Interviewer: How does the starting antibody Fv sit on its target, a DUF1858 domain-containing protein from Saccharibacillus?

Target: MGKKIDLNRSVHELVGEEPEVATILFALGFKKIVEPSMLETMGKFMTPLKGAKMKRIDPEKMRQAFEAHGYEVESK

Starting design: VH: QITLKESGPTLVKPTQTLTLTCTVSGFSLTTSLMHWIRQPPGKALEWLGVILPDGLTVYNAAFMSRLTITKDNSKNQVVLTMNNMDPVDTATYYCARQPPRGLSKLYWGQGTLVTVSS VL: DIQMTQSPSSLSASVGDRVTITCKASQDIRKGLAWYQQKPGKAPKLLIYDASSRFTGVPDRFSGSGYGTDFTFTISSLQPEDIATYFCQQLYTPPFTFGQGTKLEIK

Backbone model:
């Protein structure tokens, strides 16, 4: 059973608990939001799913990226 | 038992393209991140890039114009390609494995020295 | 990019001494820091991950602490086999940069 992750939580919260999340998001094209200064500001309000919508990234591609890293992505 | 072994040419001429292969065993490339890192003689380590389990890549901006990382999951191989080599690129090149999930642990290969000279 | 600055760049100590090496990150990296030992001609060996967690098989005399920007690596009682160069690396956000290293010698 992989570690559960809720992609509706803020980027700030997720990266704080699981540092590897920053690398996954960076690789998906979310370079700015994971920069430390942005993470401490906009990262408190941004979520991976909101970011995917804004950048027109397929949410299923995002789910697959996290699952490939051993996460169990919560459905909501 | 996890093994990582870098292989390829030890001597490359300026302007040529370097291709290095990291052959792995004891784990699957579909579940691990694979990093390339180099160390010029007597100098600090330099992170080059990483290929993720799903094939996405992240490169160090200083190298990304001439750097490509690919892999073949079925052959257990990760390949570094670096174009337009220069004598300043002389270094020991390492591949390293990062297991999935929240443990930022790198397992390093033994490294291979690449000399760039005429 | 996050710069990692180590101090000192070199140090000399006696067997049994307590040795302390520091890394300072130019930006907050939380606990995303690893410490490595590297002996001449060898690949780096992981000692500490997540700032303070000892890697499997690493002796208890090696420890790490810190959070945010200021990190400390300690050898509680220096042994002859601890002669090496020690590096930190941040693993919080790409690029995953390294400190310049601290060369440790035994008097």
């Amino acid at each position: 059973m992989g570690k559960k992750i809720d992609l509706n939580r803020s980027v700030h919260e997720l990266v704080g608990e699981e540092p590897e999340v920053a690398t996954i998001l960076f690789a998906l094209g979310f370079k700015k939001i994971v920069e430390p200064s942005m993470l401490e500001t906009m990262g408190k309000f941004m979520t991976p799913l909101k970011g995917a919508k804004m950048k027109r990234i397929d949410p299923e591609k995002m789910r697959q990226a996290f699952e490939a890293h051993g996460y169990e992505v919560e459905s909501k | 038992q996890i093994t990582l072994k870098e292989s390829g040419p030890t001597l490359v001429k300026p302007t040529q393209t370097l291709t290095l292969t990291c052959t792995v065993s004891g784990f699957s490339l579909t579940t691990s991140l694979m990093h390339w890192i180099r160390q010029p003689p007597g100098k600090a380590l330099e992170w080059l890039g990483v290929i993720l389990p799903d094939g996405l890549t992240v490169y160090n901006a200083a190298f990304m114009s001439r750097l490509t990382i690919t892999k073949d999951n079925s052959k257990n191989q990760v390949v570094l390609t670096m174009n337009n080599m220069d004598p300043v690129d002389t270094a020991t090149y390492y591949c390293a494995r990062q297991p999935p999930r929240g443990l930022s642990k790198l397992y390093w290969g033994q490294g291979t020295l690449v000399t760039v000279s005429s | 990019d996050i710069q990692m600055t180590q101090s000192p760049s070199s140090l000399s100590a006696s067997v049994g001494d307590r040795v302390t090496i520091t890394c300072k990150a130019s930006q907050d990296i939380r606990k995303g820091l690893a410490w490595y030992q590297q002996k001449p001609g060898k690949a780096p060996k992981l000692l500490i991950y997540d700032a303070s967690s000892r890697f499997t098989g690493v002796p208890d005399r090696f420890s790490g602490s810190g959070y945010g920007t200021d990190f400390t690596f300690t050898i509680s009682s220096l042994q002859p086999e601890d002669i090496a160069t020690y590096f930190c690396q941040q693993l919080y956000t790409p690029p995953f940069t390294f400190g310049q290293g601290t060369k440790l010698e035994i008097k």

Designer: Every structure and binding change here is a computed prediction, unconfirmed by measurement. H: and L: mark the antibody's heavy and light chains, each numbered sequentially; target residues have no prefix.

H:Leu33, H:Leu52 and H:Pro53 gather around His69, while H:Leu56 and H:Val58 cover the hydrophobic stretch from Phe26 to Leu28. The CDR-H3 backbone hydrogen-bonds to Glu20. In the light chain, L:Tyr92 rests against Val15 and Leu39, and L:Arg30 reaches His12 and Glu40.

Interviewer: What does H:R101G do in CDR-H3?

Designer: Predicted binding is reduced. Glycine keeps the backbone hydrogen bond to Glu20 but gives up arginine's packing against Lys3 and Gly70, which suggests the side chain contributes too. The starting design remains the current lead.

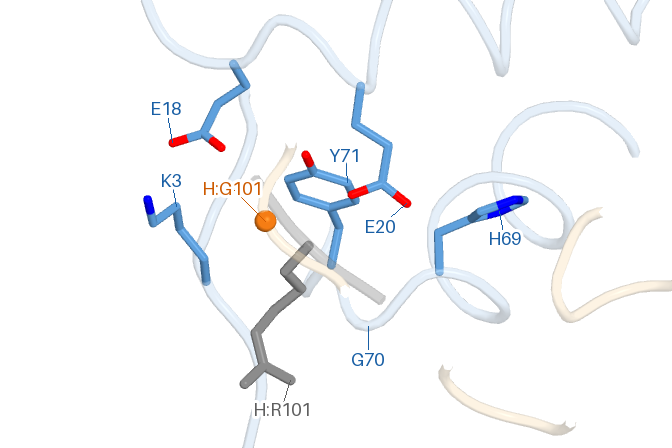
H:R101G is shown with the old side chain gray, the new one orange, and target residues including Lys3, Glu20 and Gly70 blue. The close-ups each come from a single predicted structure, whose polar contacts are dashed; the discussion ignores those that don't recur across predictions.

Interviewer: And H:L103S, in the same loop?

Designer: The modelled interaction gets stronger, and this candidate becomes the current lead. Neither residue holds a lasting contact with the target, although L:Gln27 gains a hydrogen bond to the Ser37 backbone. A small polar residue may suit the loop better, but local contacts don't explain the gain.

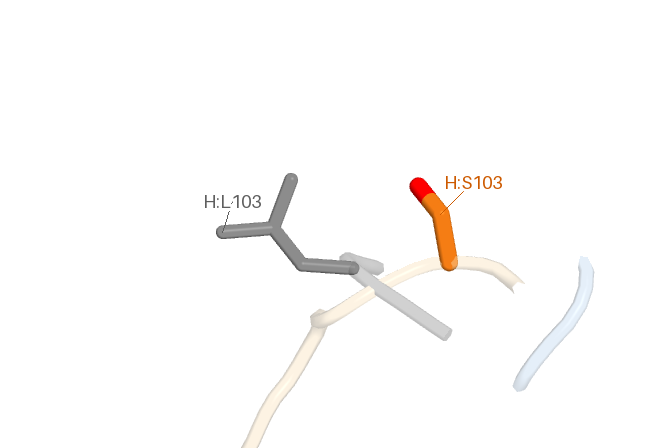
H:L103S is shown with no target residue near enough to draw.

Interviewer: What about H:L56W in CDR-H2?

Designer: It is expected to hurt badly. Leucine lies against Ala27 and Leu28, whereas the tryptophan candidate cannot be placed reliably. The large ring may not fit there, though that is only an inference.

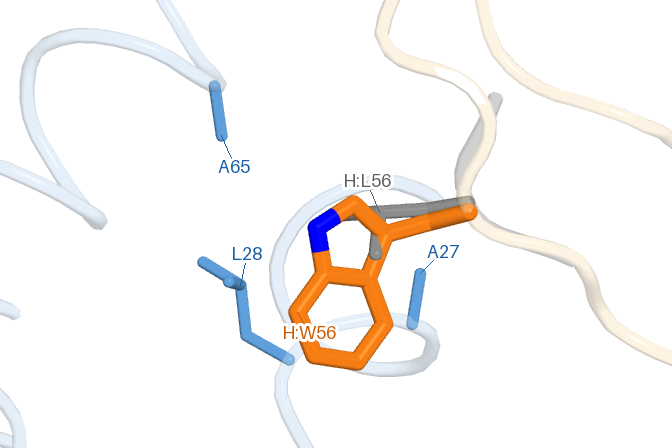
H:L56W appears beside target Ala27, Leu28 and Ala65.

Interviewer: Back in CDR-H3, how does H:G102L fare?

Designer: The modelled interaction gets weaker, so glycine stays. Both residues only graze Glu20, and the contacts offer no clear reason for the loss.

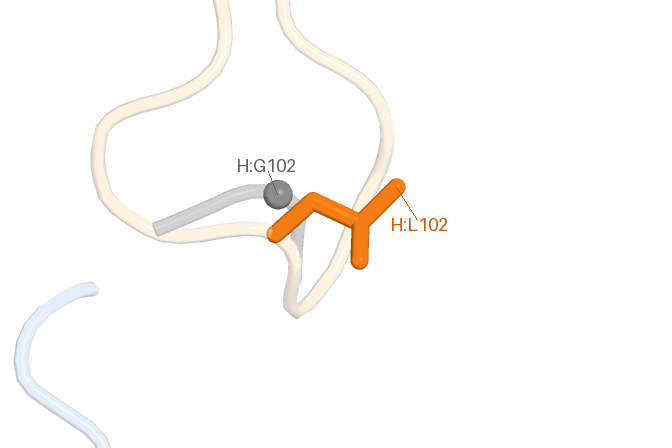
H:G102L is shown with no target residue in drawing range.

Interviewer: What happens with L:P94Y in CDR-L3?

Designer: It reduces predicted binding. Tyrosine meets Thr23 and Phe26 just as proline does, but contacts shift elsewhere. L:Tyr92 gains a hydrogen bond to the Val34 backbone, while L:Ile2 leaves Pro36, L:Gln27 releases Ser37 and H:Pro53 leaves His69. Proline's rigid ring may help set how the antibody sits.

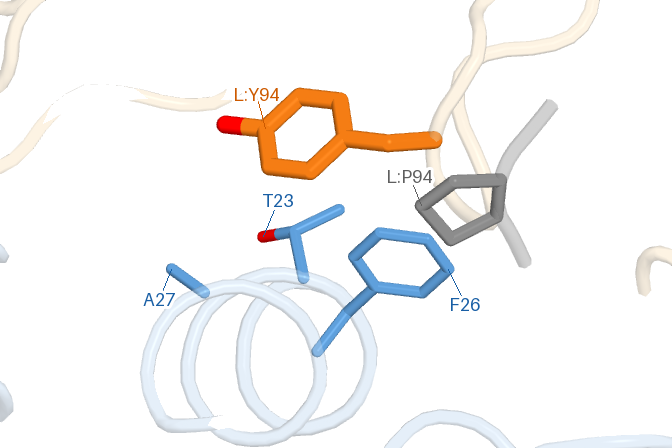
L:P94Y appears with target Thr23, Phe26 and Ala27.

Interviewer: And L:G32Y in CDR-L1?

Designer: Predicted binding is improved. Glycine makes no persistent contact, whereas tyrosine lies against Pro19 and hydrogen-bonds to the backbone of Gly16 and Glu17. A ring tipped with a hydroxyl can supply both kinds of contact, apparently outweighing the loss of L:Arg30's packing against His12. This change joins H:L103S in the current lead.

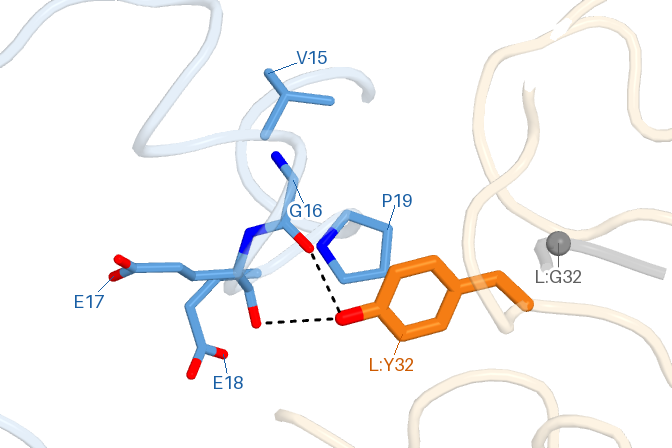
L:G32Y is drawn with the target stretch from Val15 to Pro19.

Interviewer: What does H:V58Y do in CDR-H2?

Designer: The modelled interaction gets much weaker. Valine touches both Phe26 and Ala27, while tyrosine keeps only Phe26. H:Leu52 picks up Ala27 and H:Leu33 reaches Glu20, without making up the difference. A compact branched side chain seems to suit this helix surface better.

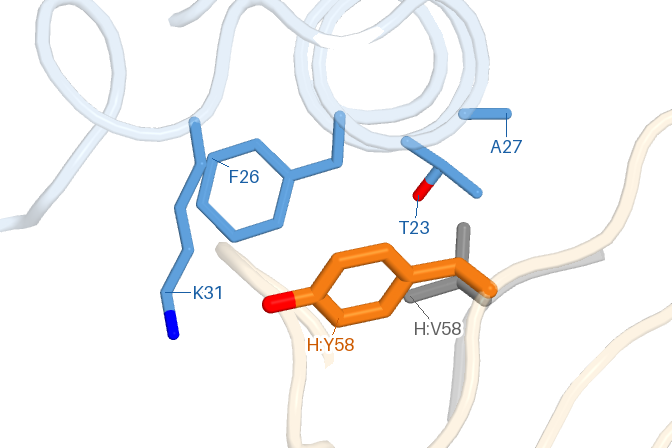
H:V58Y appears with target Thr23, Phe26, Ala27 and Lys31.

Interviewer: How about H:G102R + L:L91G, in CDR-H3 and CDR-L3?

Designer: The pair is expected to help, and both changes enter the current lead. Before and after, H:102 only brushes Glu20 and L:91 only brushes Pro19. The new packing comes from their neighbours: H:Arg101 against Gly70, and L:Tyr92 against Pro19. Arginine may complement the acidic Glu20, or glycine may give L:Tyr92 room, but neither change can be credited alone.

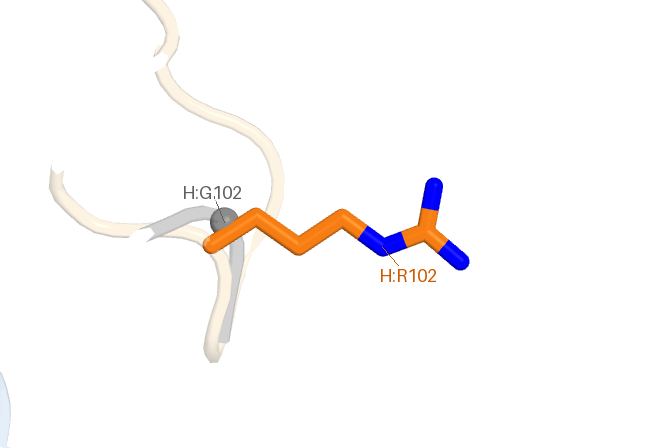
H:G102R is shown without target residues, none being close enough to draw.

Interviewer: What comes of H:L33T in CDR-H1?

Designer: Predicted binding is sharply reduced. Leucine sits against His69, which the shorter threonine scarcely reaches. H:Arg101 also loses its hydrogen bond to the His69 backbone and its contact with Gly70, so leucine's reach may support this whole patch.

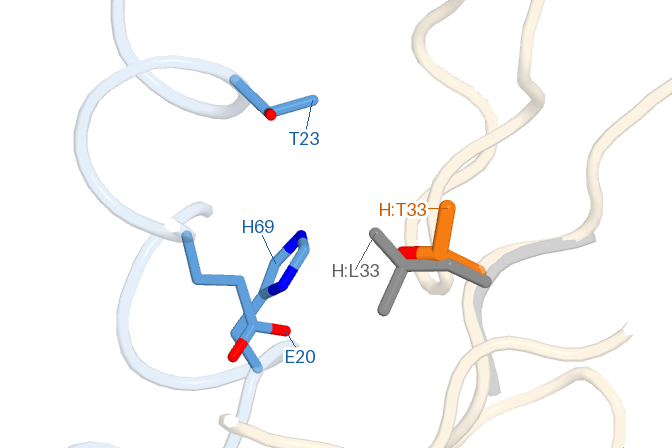
H:L33T is drawn with target Glu20, Thr23 and His69.

Interviewer: And H:P53F in CDR-H2?

Designer: That weakens the modelled interaction. Phenylalanine keeps proline's contact with His69 and adds a hydrogen bond to it through its own backbone. However, H:Leu33 comes off His69, and H:Arg101 loses its hold on His69 and Gly70. The new bond seems not to repay the disturbance around it.

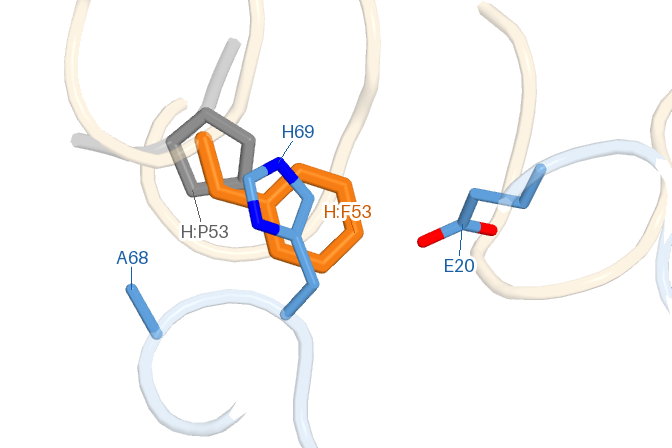
H:P53F appears beside target Glu20, Ala68 and His69.

Interviewer: What about H:P100S in CDR-H3?

Designer: Predicted binding is essentially unchanged. Serine touches His69 as proline does, so the ring appears dispensable for that contact. The current lead keeps proline.

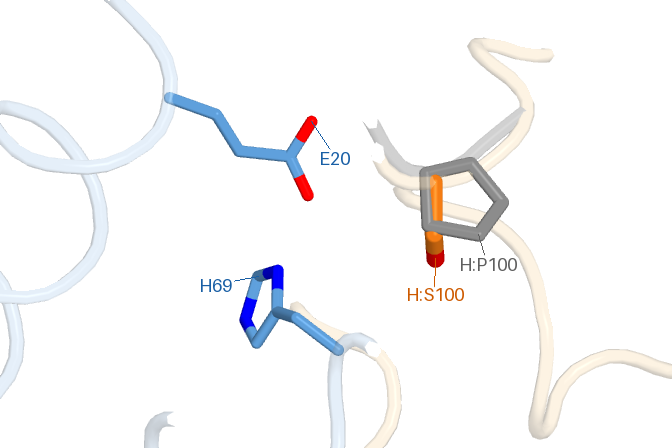
H:P100S is shown with target Glu20 and His69.

Interviewer: How does H:D54Y + H:R101W fare, across CDR-H2 and CDR-H3?

Designer: It is expected to hurt considerably. Tyrosine retains aspartate's contact with Ala68 and adds a hydrogen bond to Gln64. Tryptophan preserves arginine's contacts and also reaches Lys3 and Glu18. Elsewhere, H:Leu33 leaves His69, L:Arg30 loses its hydrogen bond to His12, and L:Tyr32 no longer lies against Gly16. Those losses may outweigh the local gains, but this pair cannot show which change is responsible.

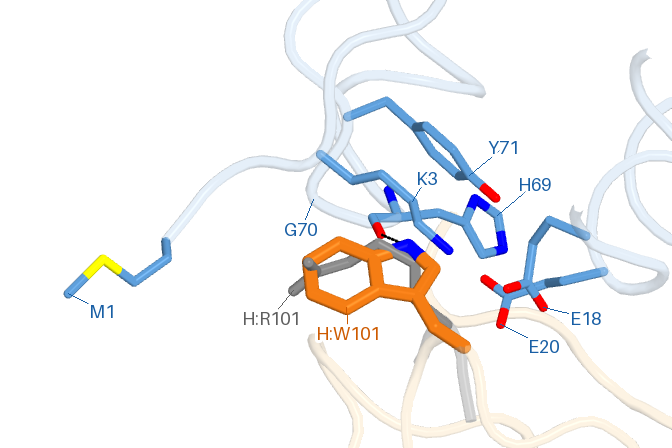
H:R101W appears among target residues including Lys3, Glu18, Glu20, His69, Gly70 and Tyr71.

Interviewer: And H:P53H + L:Y92L, in CDR-H2 and CDR-L3?

Designer: The modelled interaction gets far weaker. Tyrosine covers Val15, Pro19 and Leu39, a nonpolar patch that leucine merely skims. Histidine at H:53 behaves like phenylalanine, gaining a backbone hydrogen bond to His69 while H:Leu33 and H:Arg101 lose their contacts with that residue. Either change could contribute.

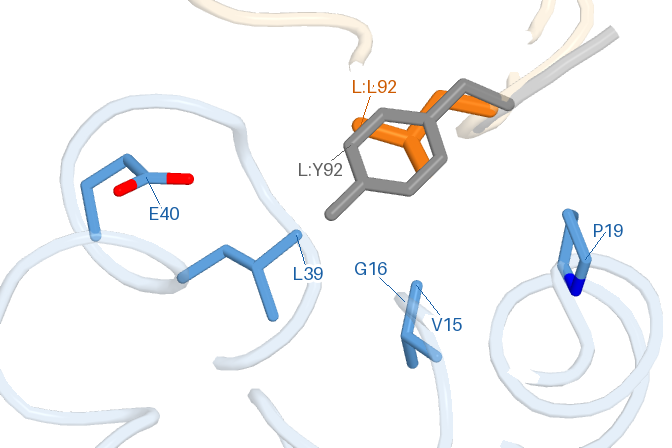
L:Y92L is drawn with target Val15, Gly16, Pro19, Leu39 and Glu40.

Interviewer: What does H:D54Y do alone?

Designer: Predicted binding is greatly reduced, even without the tryptophan. Where aspartate touches Ala68, tyrosine spreads over Gln64, Ala65 and Ala68 and hydrogen-bonds to Gln64. Yet H:Arg101 loses its bond to the His69 backbone, and L:Tyr32 its packing against Gly16. The extra bulk may nudge the antibody away from more valuable contacts.

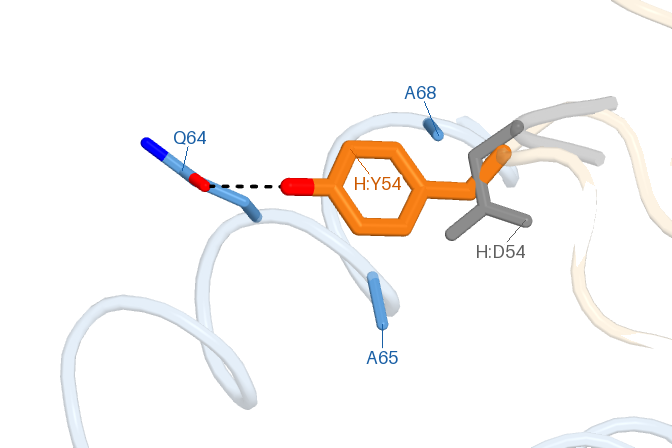
H:D54Y appears with target Gln64, Ala65 and Ala68.

Interviewer: What about H:R101H + L:P94W, in CDR-H3 and CDR-L3?

Designer: Together they are expected to hurt severely. In the current lead, arginine engages Glu20 and His69 through Tyr71, while proline meets Thr23 and Phe26. This candidate has no dependable modelled placement, so contacts cannot explain the loss or divide it between the changes.

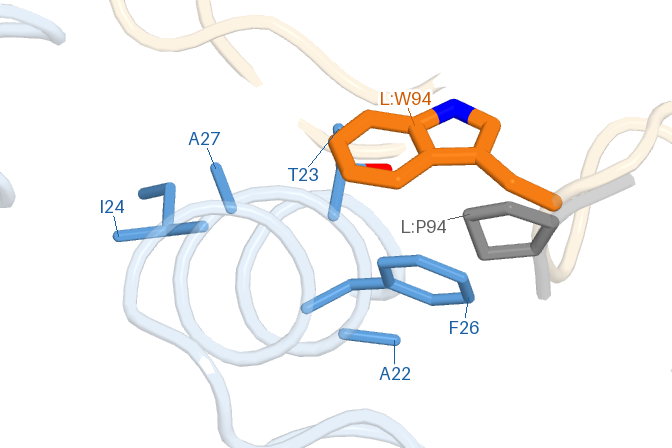
L:P94W is laid onto the earlier design's pose, beside target Ala22, Thr23, Ile24, Phe26 and Ala27.

Interviewer: Which candidate ranks highest overall?

Designer: The one carrying H:L103S + L:G32Y + H:G102R + L:L91G. Its predicted binding is greatly improved over the start, and its interface is modelled with confidence.

Its sequence is: VH: QITLKESGPTLVKPTQTLTLTCTVSGFSLTTSLMHWIRQPPGKALEWLGVILPDGLTVYNAAFMSRLTITKDNSKNQVVLTMNNMDPVDTATYYCARQPPRRSSKLYWGQGTLVTVSS VL: DIQMTQSPSSLSASVGDRVTITCKASQDIRKYLAWYQQKPGKAPKLLIYDASSRFTGVPDRFSGSGYGTDFTFTISSLQPEDIATYFCQQGYTPPFTFGQGTKLEIK

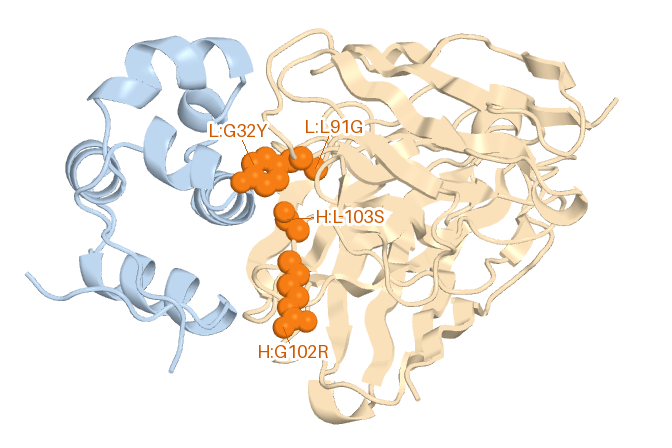
The whole final complex shows the target in pale blue, the binder in pale orange and side chains that differ from the start as orange spheres.

Interviewer: What does this target want from a binder?

Designer: The predictions favor tyrosines at L:32 and L:92, one bonding to the Gly16 and Glu17 backbone and the other covering Val15, Pro19 and Leu39. Along the helix from Thr23 to Leu28, they favor modest nonpolar side chains: H:Leu56, H:Val58 and L:Pro94. Around His69, they prefer H:Leu33, H:Pro53, H:Asp54 and the long H:Arg101, with either proline or serine at H:100. Off the main contacts, they favor H:Ser103, and H:Arg102 together with L:Gly91.

They argue against trimming H:33 or H:101, and against aromatic bulk at H:53, H:54, H:56, H:58 or L:94. Added contacts look most useful when the existing network around His69 stays intact.